# Changes to a nanobody modelled against an HNH nuclease domain-containing protein

The target was an HNH nuclease domain-containing protein from Flammeovirga.

Target sequence: MNKQQQDIAWNKLKPLGKKDPFLWRQDQCGAAIYRYSYGKTTAFGWEVDHIYPKGLQGNITKKAVNGINNSYNLIAMHWKNNKSKSINYPSFNSAVTYDSKKRANVNSNKNFTVNILVQVILRLIFGI

Starting nanobody (numbered sequentially along the chain): QVQLVETGGGLVQTGGSLRLSCKASGRTDSIFYVGWFRQAPGKERDFVAKIVWILGTTTYADSVKGRFTISRDNASNMVYLLMNNLKPEDTAVYYCAASASIFGSASDERYVAYWGQGTQVTVSS

Computed backbone of the complex, before any changes:
Amino acid sequence: MNKQQQDIAWNKLKPLGKKDPFLWRQDQCGAAIYRYSYGKTTAFGWEVDHIYPKGLQGNITKKAVNGINNSYNLIAMHWKNNKSKSINYPSFNSAVTYDSKKRANVNSNKNFTVNILVQVILRLIFGI
Amino acid sequence: QVQLVETGGGLVQTGGSLRLSCKASGRTDSIFYVGWFRQAPGKERDFVAKIVWILGTTTYADSVKGRFTISRDNASNMVYLLMNNLKPEDTAVYYCAASASIFGSASDERYVAYWGQGTQVTVSS
């Protein structure tokens, strides 16, 4: 993913507590991610996730701007949570979440569902 | 980046009407919400109204429901706030705001990514 796509994905997330939102965010599962750990499989490493998974793109019936990489389909996610999500949509299980007492991501296994407004937008854009 | 420019502020008598405009430019394909906040002198900035950029769904603060209407024209990248039946309590600097965030309360300014410079609305008795 290019820098612009990384910025789009990053800016969808809430800040990690009171920390600098340019450097620290929480993904949907609550995992902490660090801005400069993009593409790294480290403690705070993250990737650009396709909210509607790339593996399900055969179900798409409408052409969207930039296809599966449409800006509304991009979000930053901890690499372990992204691996756990796999091709599951609209619900998936977490792998890690942030523990503020330990100041670290710890193992987790909770179910999460894509925001309903995002689901509506993606149905409209992709024809799914 | 997204730039927001407000216009349409001014002086109006109690019971009057005013329409604010906000022009969005830049990377508008990444915006999730656009809306308005206001700040009266000596007070915190308060939520007024928002619209989901692509869907057009609206939300209003209780203090403005039935009097204010938010709308959008995505072809021109414009967001409007029509303010009817204005009261002295509506006197404030009004800010256009945009958020890319899908988390948190839409009325929570911590999730606003882009602010306009503001436009003054003054409602005289």
């Amino acid at each position: 993913m290019n820098k612009q796509q990384q910025d789009i994905a990053w800016n969808k997330l809430k800040p990690l507590g009171k920390k600098d939102p340019f450097l620290w965010r929480q993904d949907q599962c609550g995992a902490a991610i660090y801005r400069y750990s993009y593409g790294k499989t480290t403690a705070f490493g993250w990737e650009v996730d396709h909210i509607y998974p790339k593996g399900l793109q055969g179900n798409i019936t409408k052409k969207a701007v930039n296809g599966i990489n449409n800006s509304y389909n991009l979000i930053a996610m901890h690499w372990k949570n992204n691996k756990s999500k796999s091709i599951n949509y609209p619900s998936f299980n977490s792998a890690v979440t942030y523990d503020s007492k330990k100041r670290a991501n710890v193992n987790s296994n909770k179910n999460f569902t894509v925001n309903i407004l995002v689901q509506v937008i993606l149905r409209l854009i992709f024809g799914i | 980046q997204v730039q927001l420019v407000e216009t349409g502020g001014g002086l109006v008598q109690t019971g009057g009407s005013l329409r604010l405009s906000c022009k969005a430019s830049g990377r508008t394909d990444s915006i999730f919400y656009v809306g308005w906040f206001r700040q009266a002198p000596g007070k915190e900035r308060d939520f007024v109204a928002k619209i989901v950029w692509i869907l057009g769904t609206t939300t209003y603060a209780d203090s403005v429901k039935g009097r204010f209407t938010i709308s959008r024209d995505n072809a021109s990248n414009m967001v409007y706030l029509l303010m009817n039946n204005l009261k002295p309590e509506d006197t404030a600097v009004y800010y256009c705001a945009a958020s890319a965030s899908i988390f948190g309360s839409a009325s929570d300014e911590r999730y606003v990514a882009y602010w306009g410079q503001g436009t003054q609305v003054t409602v005289s008795s």

All structures and binding outcomes here were computed predictions, and none was measured experimentally.

## Trial 1

I102P replaced a CDR3 isoleucine that lay against target Val118. The modelled interface improved, and this design became the template for further changes. Proline kept that contact, while binder Phe32 gained target Tyr72, binder Arg110 reached target Pro15, and binder Phe103 left target Lys12 and Leu13. The ring may have stiffened the loop in a useful shape.

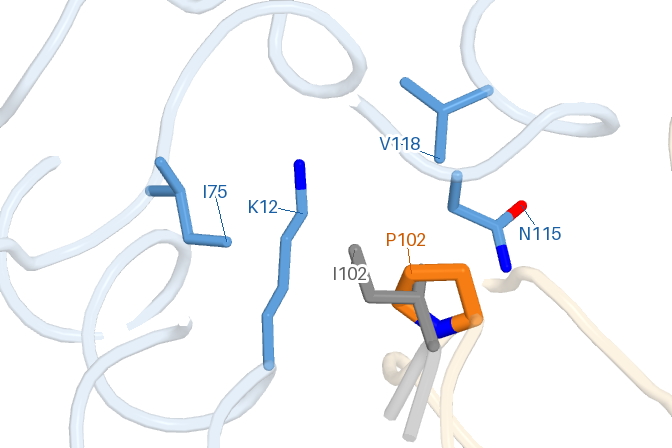
I102P near target Lys12, Ile75, Asn115 and Val118, with the old side chain gray, the new one orange and target residues blue. The close-ups each come from a single predicted structure, whose polar contacts are dashed; the description keeps to bonds found in a majority of the models.

## Trial 2

Y33N+L55Y changed CDR1 Tyr33, which grazed target Leu117, and CDR2 Leu55, which rested on target Val120 and Ile121. The pair ranked far lower than the template. Asn33 made no lasting contact, and Tyr55 kept only Val120. Either change could have weakened the cover over this hydrophobic helix.

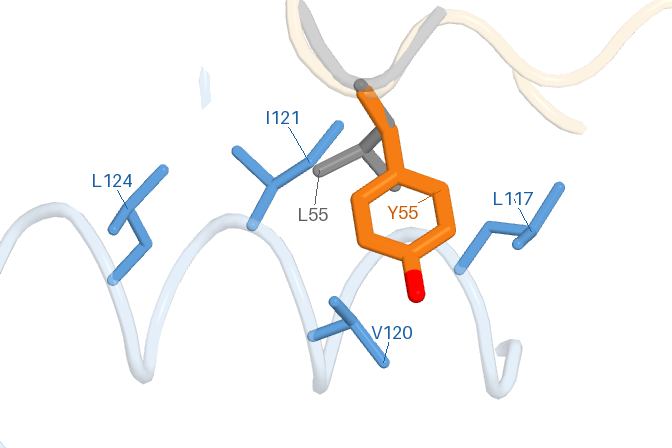
L55Y with target Leu117, Val120, Ile121 and Leu124.

## Trial 3

F32H+L55N+S101Y altered Leu55 and two other binder residues: Phe32, which touched target Tyr72, Leu117, Val118 and Ile121, and Ser101, hydrogen-bonded to the backbone of target Lys12. The combination was predicted to be very harmful. The model could not place the nanobody reliably, so new contacts were unknown. Polar groups on a nonpolar patch and bulk at 101 were both plausible causes.

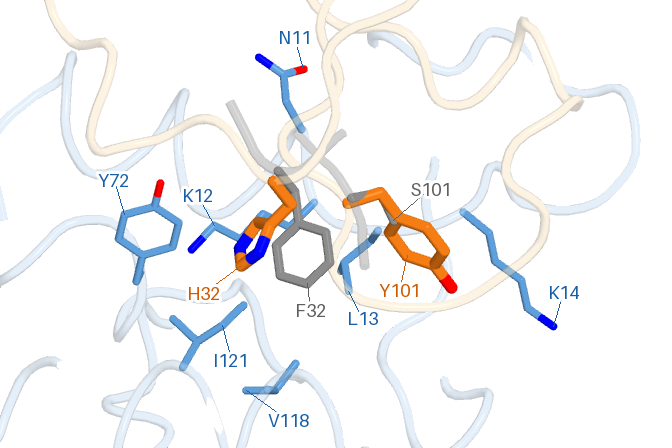
F32H and S101Y with target residues including Lys12, Tyr72, Val118 and Ile121.

## Trial 4

L55R+R110E put a positive charge in place of the leucine on target Val120 and Ile121, and reversed the CDR3 charge beside target Pro15. By the model, this design was much less likely to bind. Arg55 lost Ile121, while Glu110 still touched Pro15. Arginine probably suited the hydrophobic helix poorly, although the charge reversal may also have mattered.

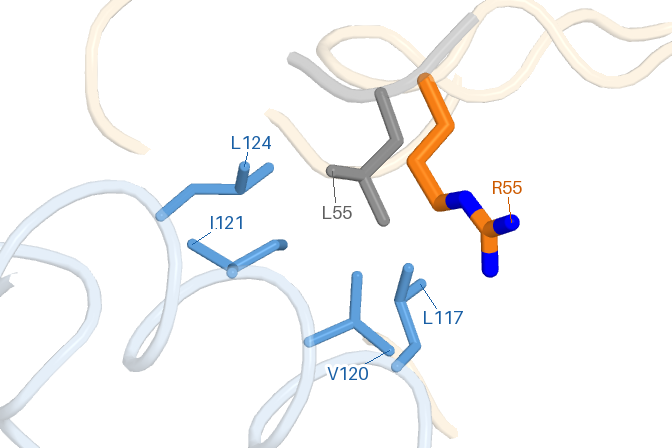
L55R with target Leu117, Val120, Ile121 and Leu124.

## Trial 5

F32L removed the CDR1 ring lying among target Tyr72, Leu117, Val118 and Ile121. The modelled interface deteriorated. Leu32 held only Leu117, which binder Tyr33, Val52 and Leu55 now also pressed against. Hydrophobicity alone seemed insufficient without a ring's reach.

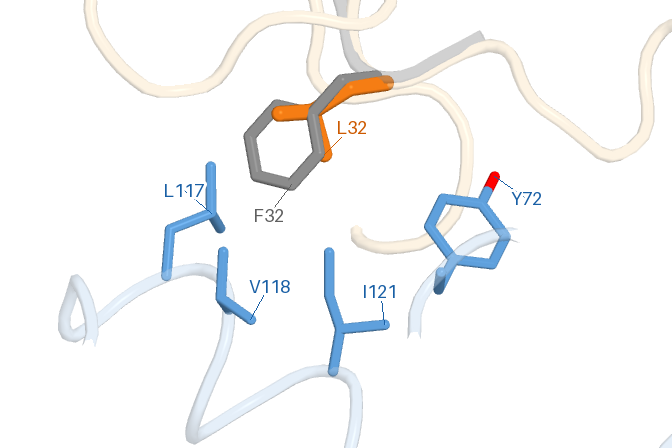
F32L with target Tyr72, Leu117, Val118 and Ile121.

## Trial 6

L55Y+Y111F enlarged the residue on target Val120 and Ile121 and removed a CDR3 hydroxyl near target Lys14. It was expected to hurt binding greatly. Tyr55 kept its partners and added target Leu124, and Phe111 added target Leu13, so the contacts did not explain the drop. Both designs with Tyr55 fared badly, but neither isolated it.

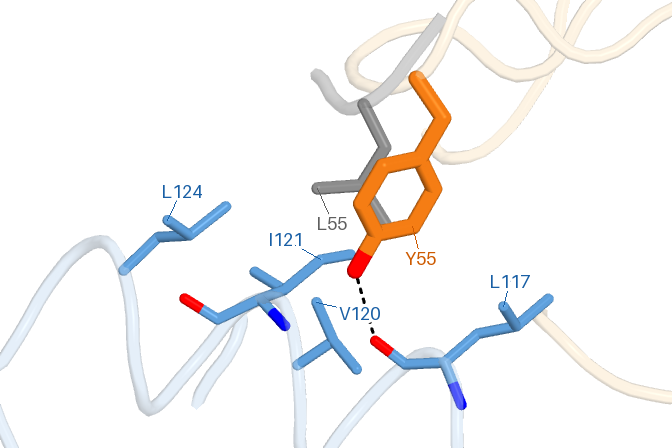
L55Y beside target Val120, Ile121 and Leu124.

## Trial 7

I31S+Y33I changed CDR1 Ile31, joined to target Tyr72 by a backbone hydrogen bond, and Tyr33, at the edge of target Leu117. The design ranked far lower. Ser31 preserved the bond, Ile33 had no stable partner, and binder Phe32 lost target Val118. The original side chains may have helped position the ring between them.

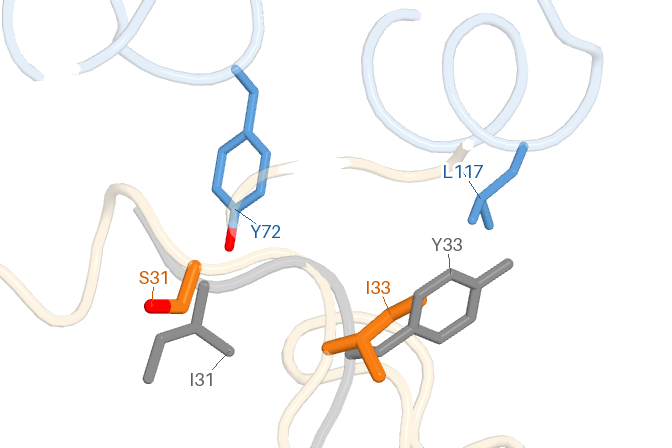
I31S and Y33I with target Tyr72 and Leu117.

## Trial 8

T28I+F32I+R110N replaced binder Thr28, which brushed target Tyr72, Phe32 in the hydrophobic patch, and Arg110 on target Pro15. These changes were predicted to be harmful. Ile32 touched only Tyr72, and neither Ile28 nor Asn110 engaged the target. Loss of the ring was a likely contributor, as in trial 5.

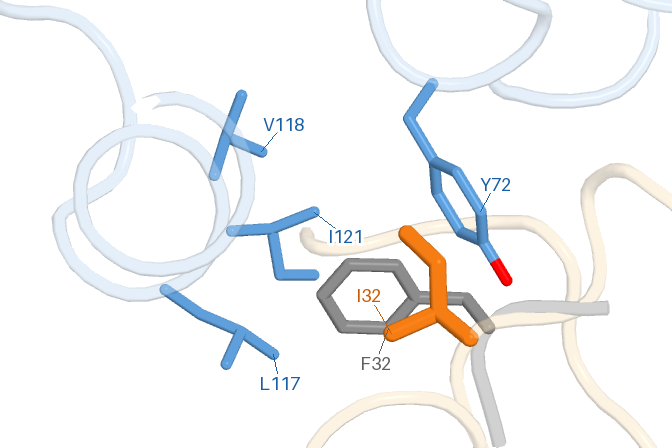
F32I with target Tyr72, Leu117, Val118 and Ile121.

## Trial 9

S30G+F32Y+A100Q added a hydroxyl to that ring and changed two marginal binder residues: Ser30, near target Ile8 and Ser71, and Ala100, near target Asn11 and Lys12. The design ranked higher and became the template. Gln100 hydrogen-bonded to Asn11, Tyr32 exchanged target Val118 for Lys12, and binder Asp29 gained a hydrogen bond to Ser71. Better polar pairing may have helped, though this trial could not divide the credit.

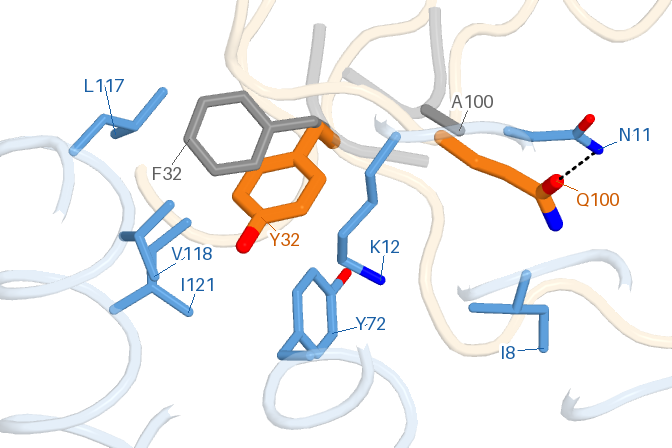
F32Y and A100Q with target residues including Asn11, Lys12, Tyr72 and Leu117.

## Trial 10

V52L+A113V enlarged CDR2 Val52, which only skimmed target Leu117 and Ile121, and CDR3 Ala113, which had no regular contact. The modelled interface improved, and both changes entered the template. Leu52 settled on Leu117 and Val113 on target Asn11. Binder Ile54 regained Ile121, while binder Tyr32 gave up Ile121 and target Lys12. One or both larger side chains probably filled a gap.

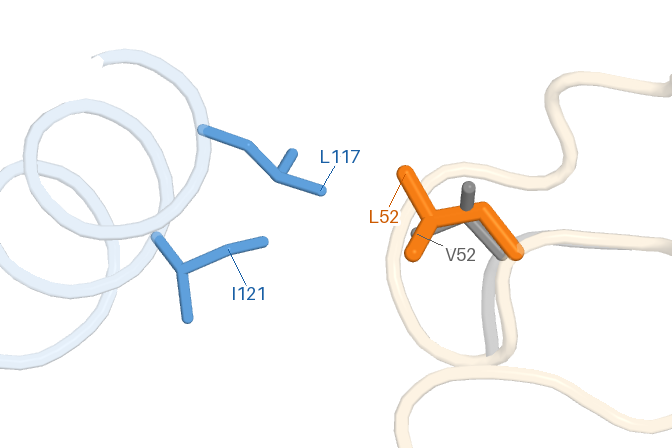
V52L with target Leu117 and Ile121.

## Trial 11

Y32H+L55I altered the ring on target Tyr72 and Leu117 and the leucine on target Ile121. The model made this design less likely to bind. Ile55 added Leu117, but His32 lost Tyr72. The smaller, more polar ring was a plausible cause, although branching at 55 could have contributed.

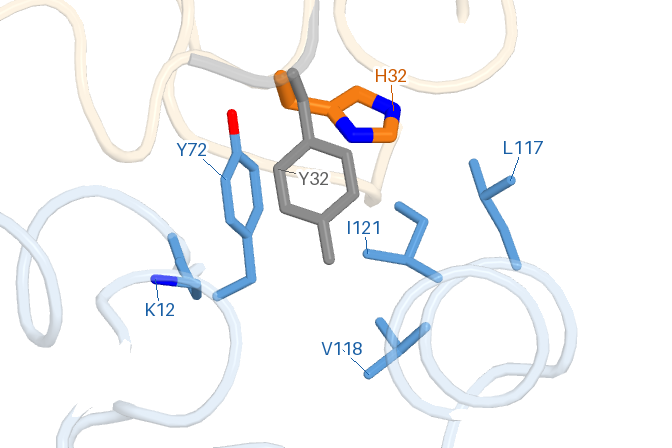
Y32H with target residues including Tyr72 and Leu117.

## Trial 12

I54P+V113I changed CDR2 Ile54, on target Tyr72 and Ile121, and CDR3 Val113, on target Asn11. The pair ranked lower. Both new residues kept those partners, but binder Tyr32 shifted from target Leu117 toward Lys12 and Ile121, and binder Gln100 lost target Ile8. Proline may have distorted CDR2, or Ile113 may have crowded Gln100.

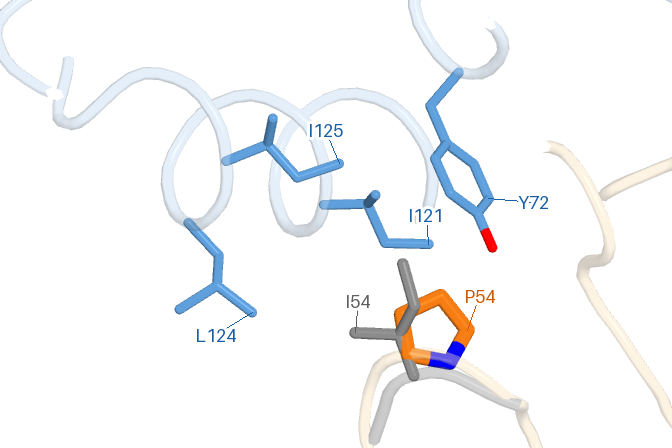
I54P with target Tyr72, Ile121, Leu124 and Ile125.

## Trial 13

G30P+Y33N replaced CDR1 residues lightly touching the target, Gly30 at Ser71 and Tyr72 and Tyr33 at Leu117. The modelled interface deteriorated. Pro30 reached target Ile8, while Asn33 again lacked a persistent contact. Proline's rigidity or the loss of tyrosine's support may have disturbed the loop.

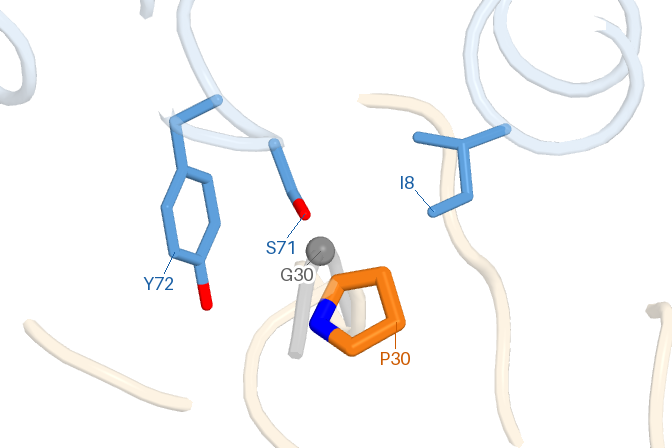
G30P with target Ile8, Ser71 and Tyr72.

## Trial 14

G30S+T57I+Q100I changed binder Gly30 near target Ser71, Thr57, which had no consistent contact, and Gln100, which touched target Ile8 and hydrogen-bonded to Asn11. The set was expected to hurt. Ser30 and Ile57 added no contacts, and Ile100 still touched Asn11 but lost the bond and Ile8. Binder Arg110 also lost its hydrogen bond to the backbone of target Gly17. Removing the glutamine amide was the likeliest cause.

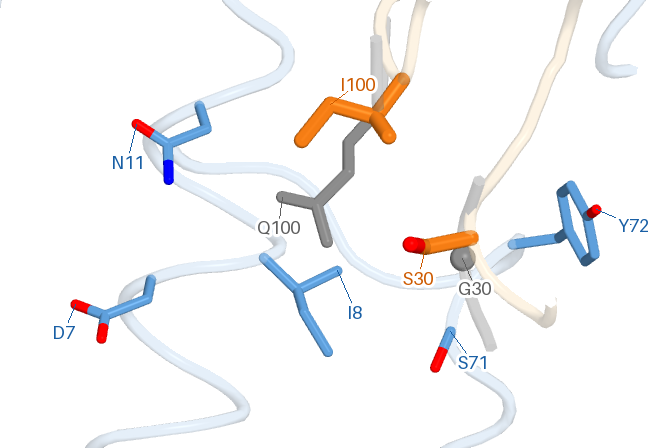
Q100I and G30S with target residues including Ile8, Asn11 and Ser71.

## Trial 15

S101N enlarged the CDR3 serine that lay against target Lys12 and hydrogen-bonded to its backbone. This single change was predicted to be very harmful. Asn101 still touched Lys12 but bonded to the backbone of target Leu13 instead. The site seemed to need a short side chain, consistent with the result for Tyr101 in trial 3.

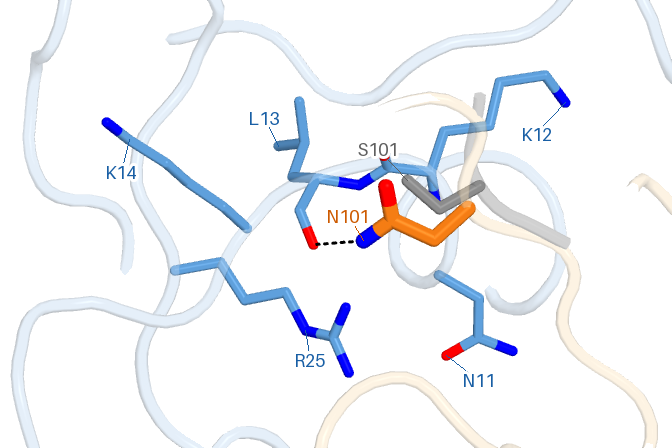
S101N with target residues including Lys12 and Leu13.

## Trial 16

Y32F removed the hydroxyl from the ring on target Tyr72 and Leu117. The design ranked lower. Phe32 kept Tyr72 and traded Leu117 for target Lys12, Val118 and Ile121, while binder Leu55 lost Ile121. The hydroxyl may have helped seat the ring, although no hydrogen bond to the target was seen.

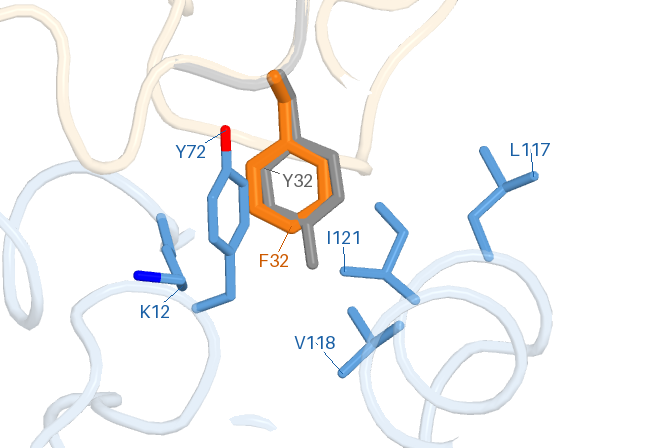
Y32F with target Lys12, Tyr72, Leu117, Val118 and Ile121.

## Trial 17

Y32W put a larger ring at the same site on target Tyr72 and Leu117. It was predicted to be harmless but no better, so Tyr32 stayed. Trp32 kept both partners and added target Val118 and Ile121. The site apparently accepted another large aromatic with a polar group.

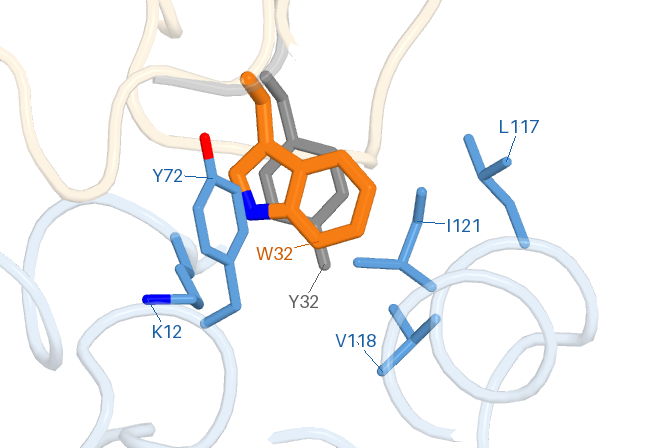
Y32W with target Lys12, Tyr72, Leu117, Val118 and Ile121.

## Trial 18

G30S alone restored the starting serine in place of the glycine bordering target Ser71 and Tyr72. The design ranked about level with the template, which was retained. Ser30 touched target Ile8, and binder Arg27 replaced Asp29 in bonding to Ser71. This tolerance suggested that the other changes drove trials 9 and 14.

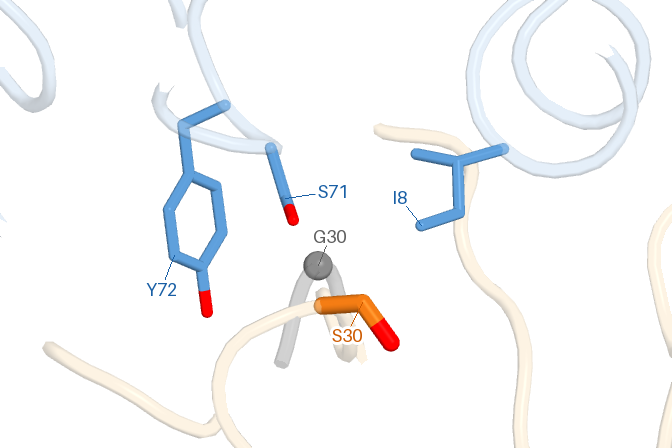
G30S with target Ile8, Ser71 and Tyr72.

## Final design and what the predictions favored

The best design came from trial 10 and carried S30G+F32Y+V52L+A100Q+I102P+A113V. It ranked far higher than the starting nanobody, and its interface was predicted with confidence.

Final sequence: QVQLVETGGGLVQTGGSLRLSCKASGRTDGIYYVGWFRQAPGKERDFVAKILWILGTTTYADSVKGRFTISRDNASNMVYLLMNNLKPEDTAVYYCAASQSPFGSASDERYVVYWGQGTQVTVSS

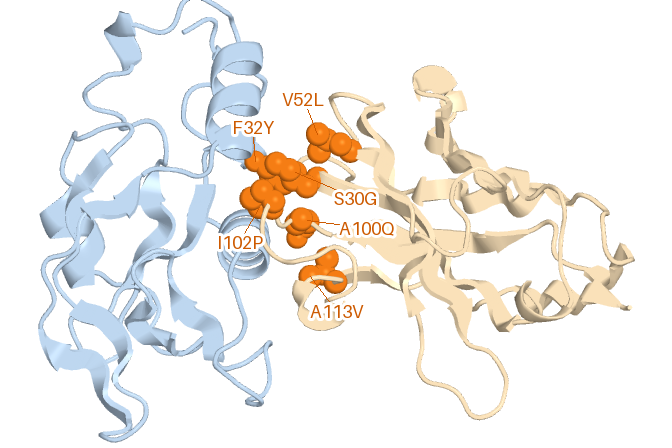
The final complex, with the target pale blue, the binder pale orange and side chains that differ from the start as orange spheres.

Against target Tyr72, Leu117 and Ile121, the predictions favored tyrosine or tryptophan at binder position 32, alongside aliphatic Leu52, Ile54 and Leu55. Along target Ile8 to Lys12, they favored a hydrogen-bonding glutamine at 100, with Val113 nearby, and a small serine at 101. Proline suited 102, against target Val118, while 30 accepted glycine or serine.

Binder Arg27, Asp29 and Ile31 supplied hydrogen bonds to target Gln4, Ser71 and Tyr72. Binder Phe103 lay on target Lys12, Ile75 and Asn115, and binder Arg110 and Tyr111 covered the target loop around Pro15. None of these was tested alone.

The predictions argued most directly against an aliphatic residue at 32 or a larger one at 101. Every design that replaced Tyr33 or Leu55 also ranked lower, though always with other changes present. Extra contacts alone did not ensure better predicted binding.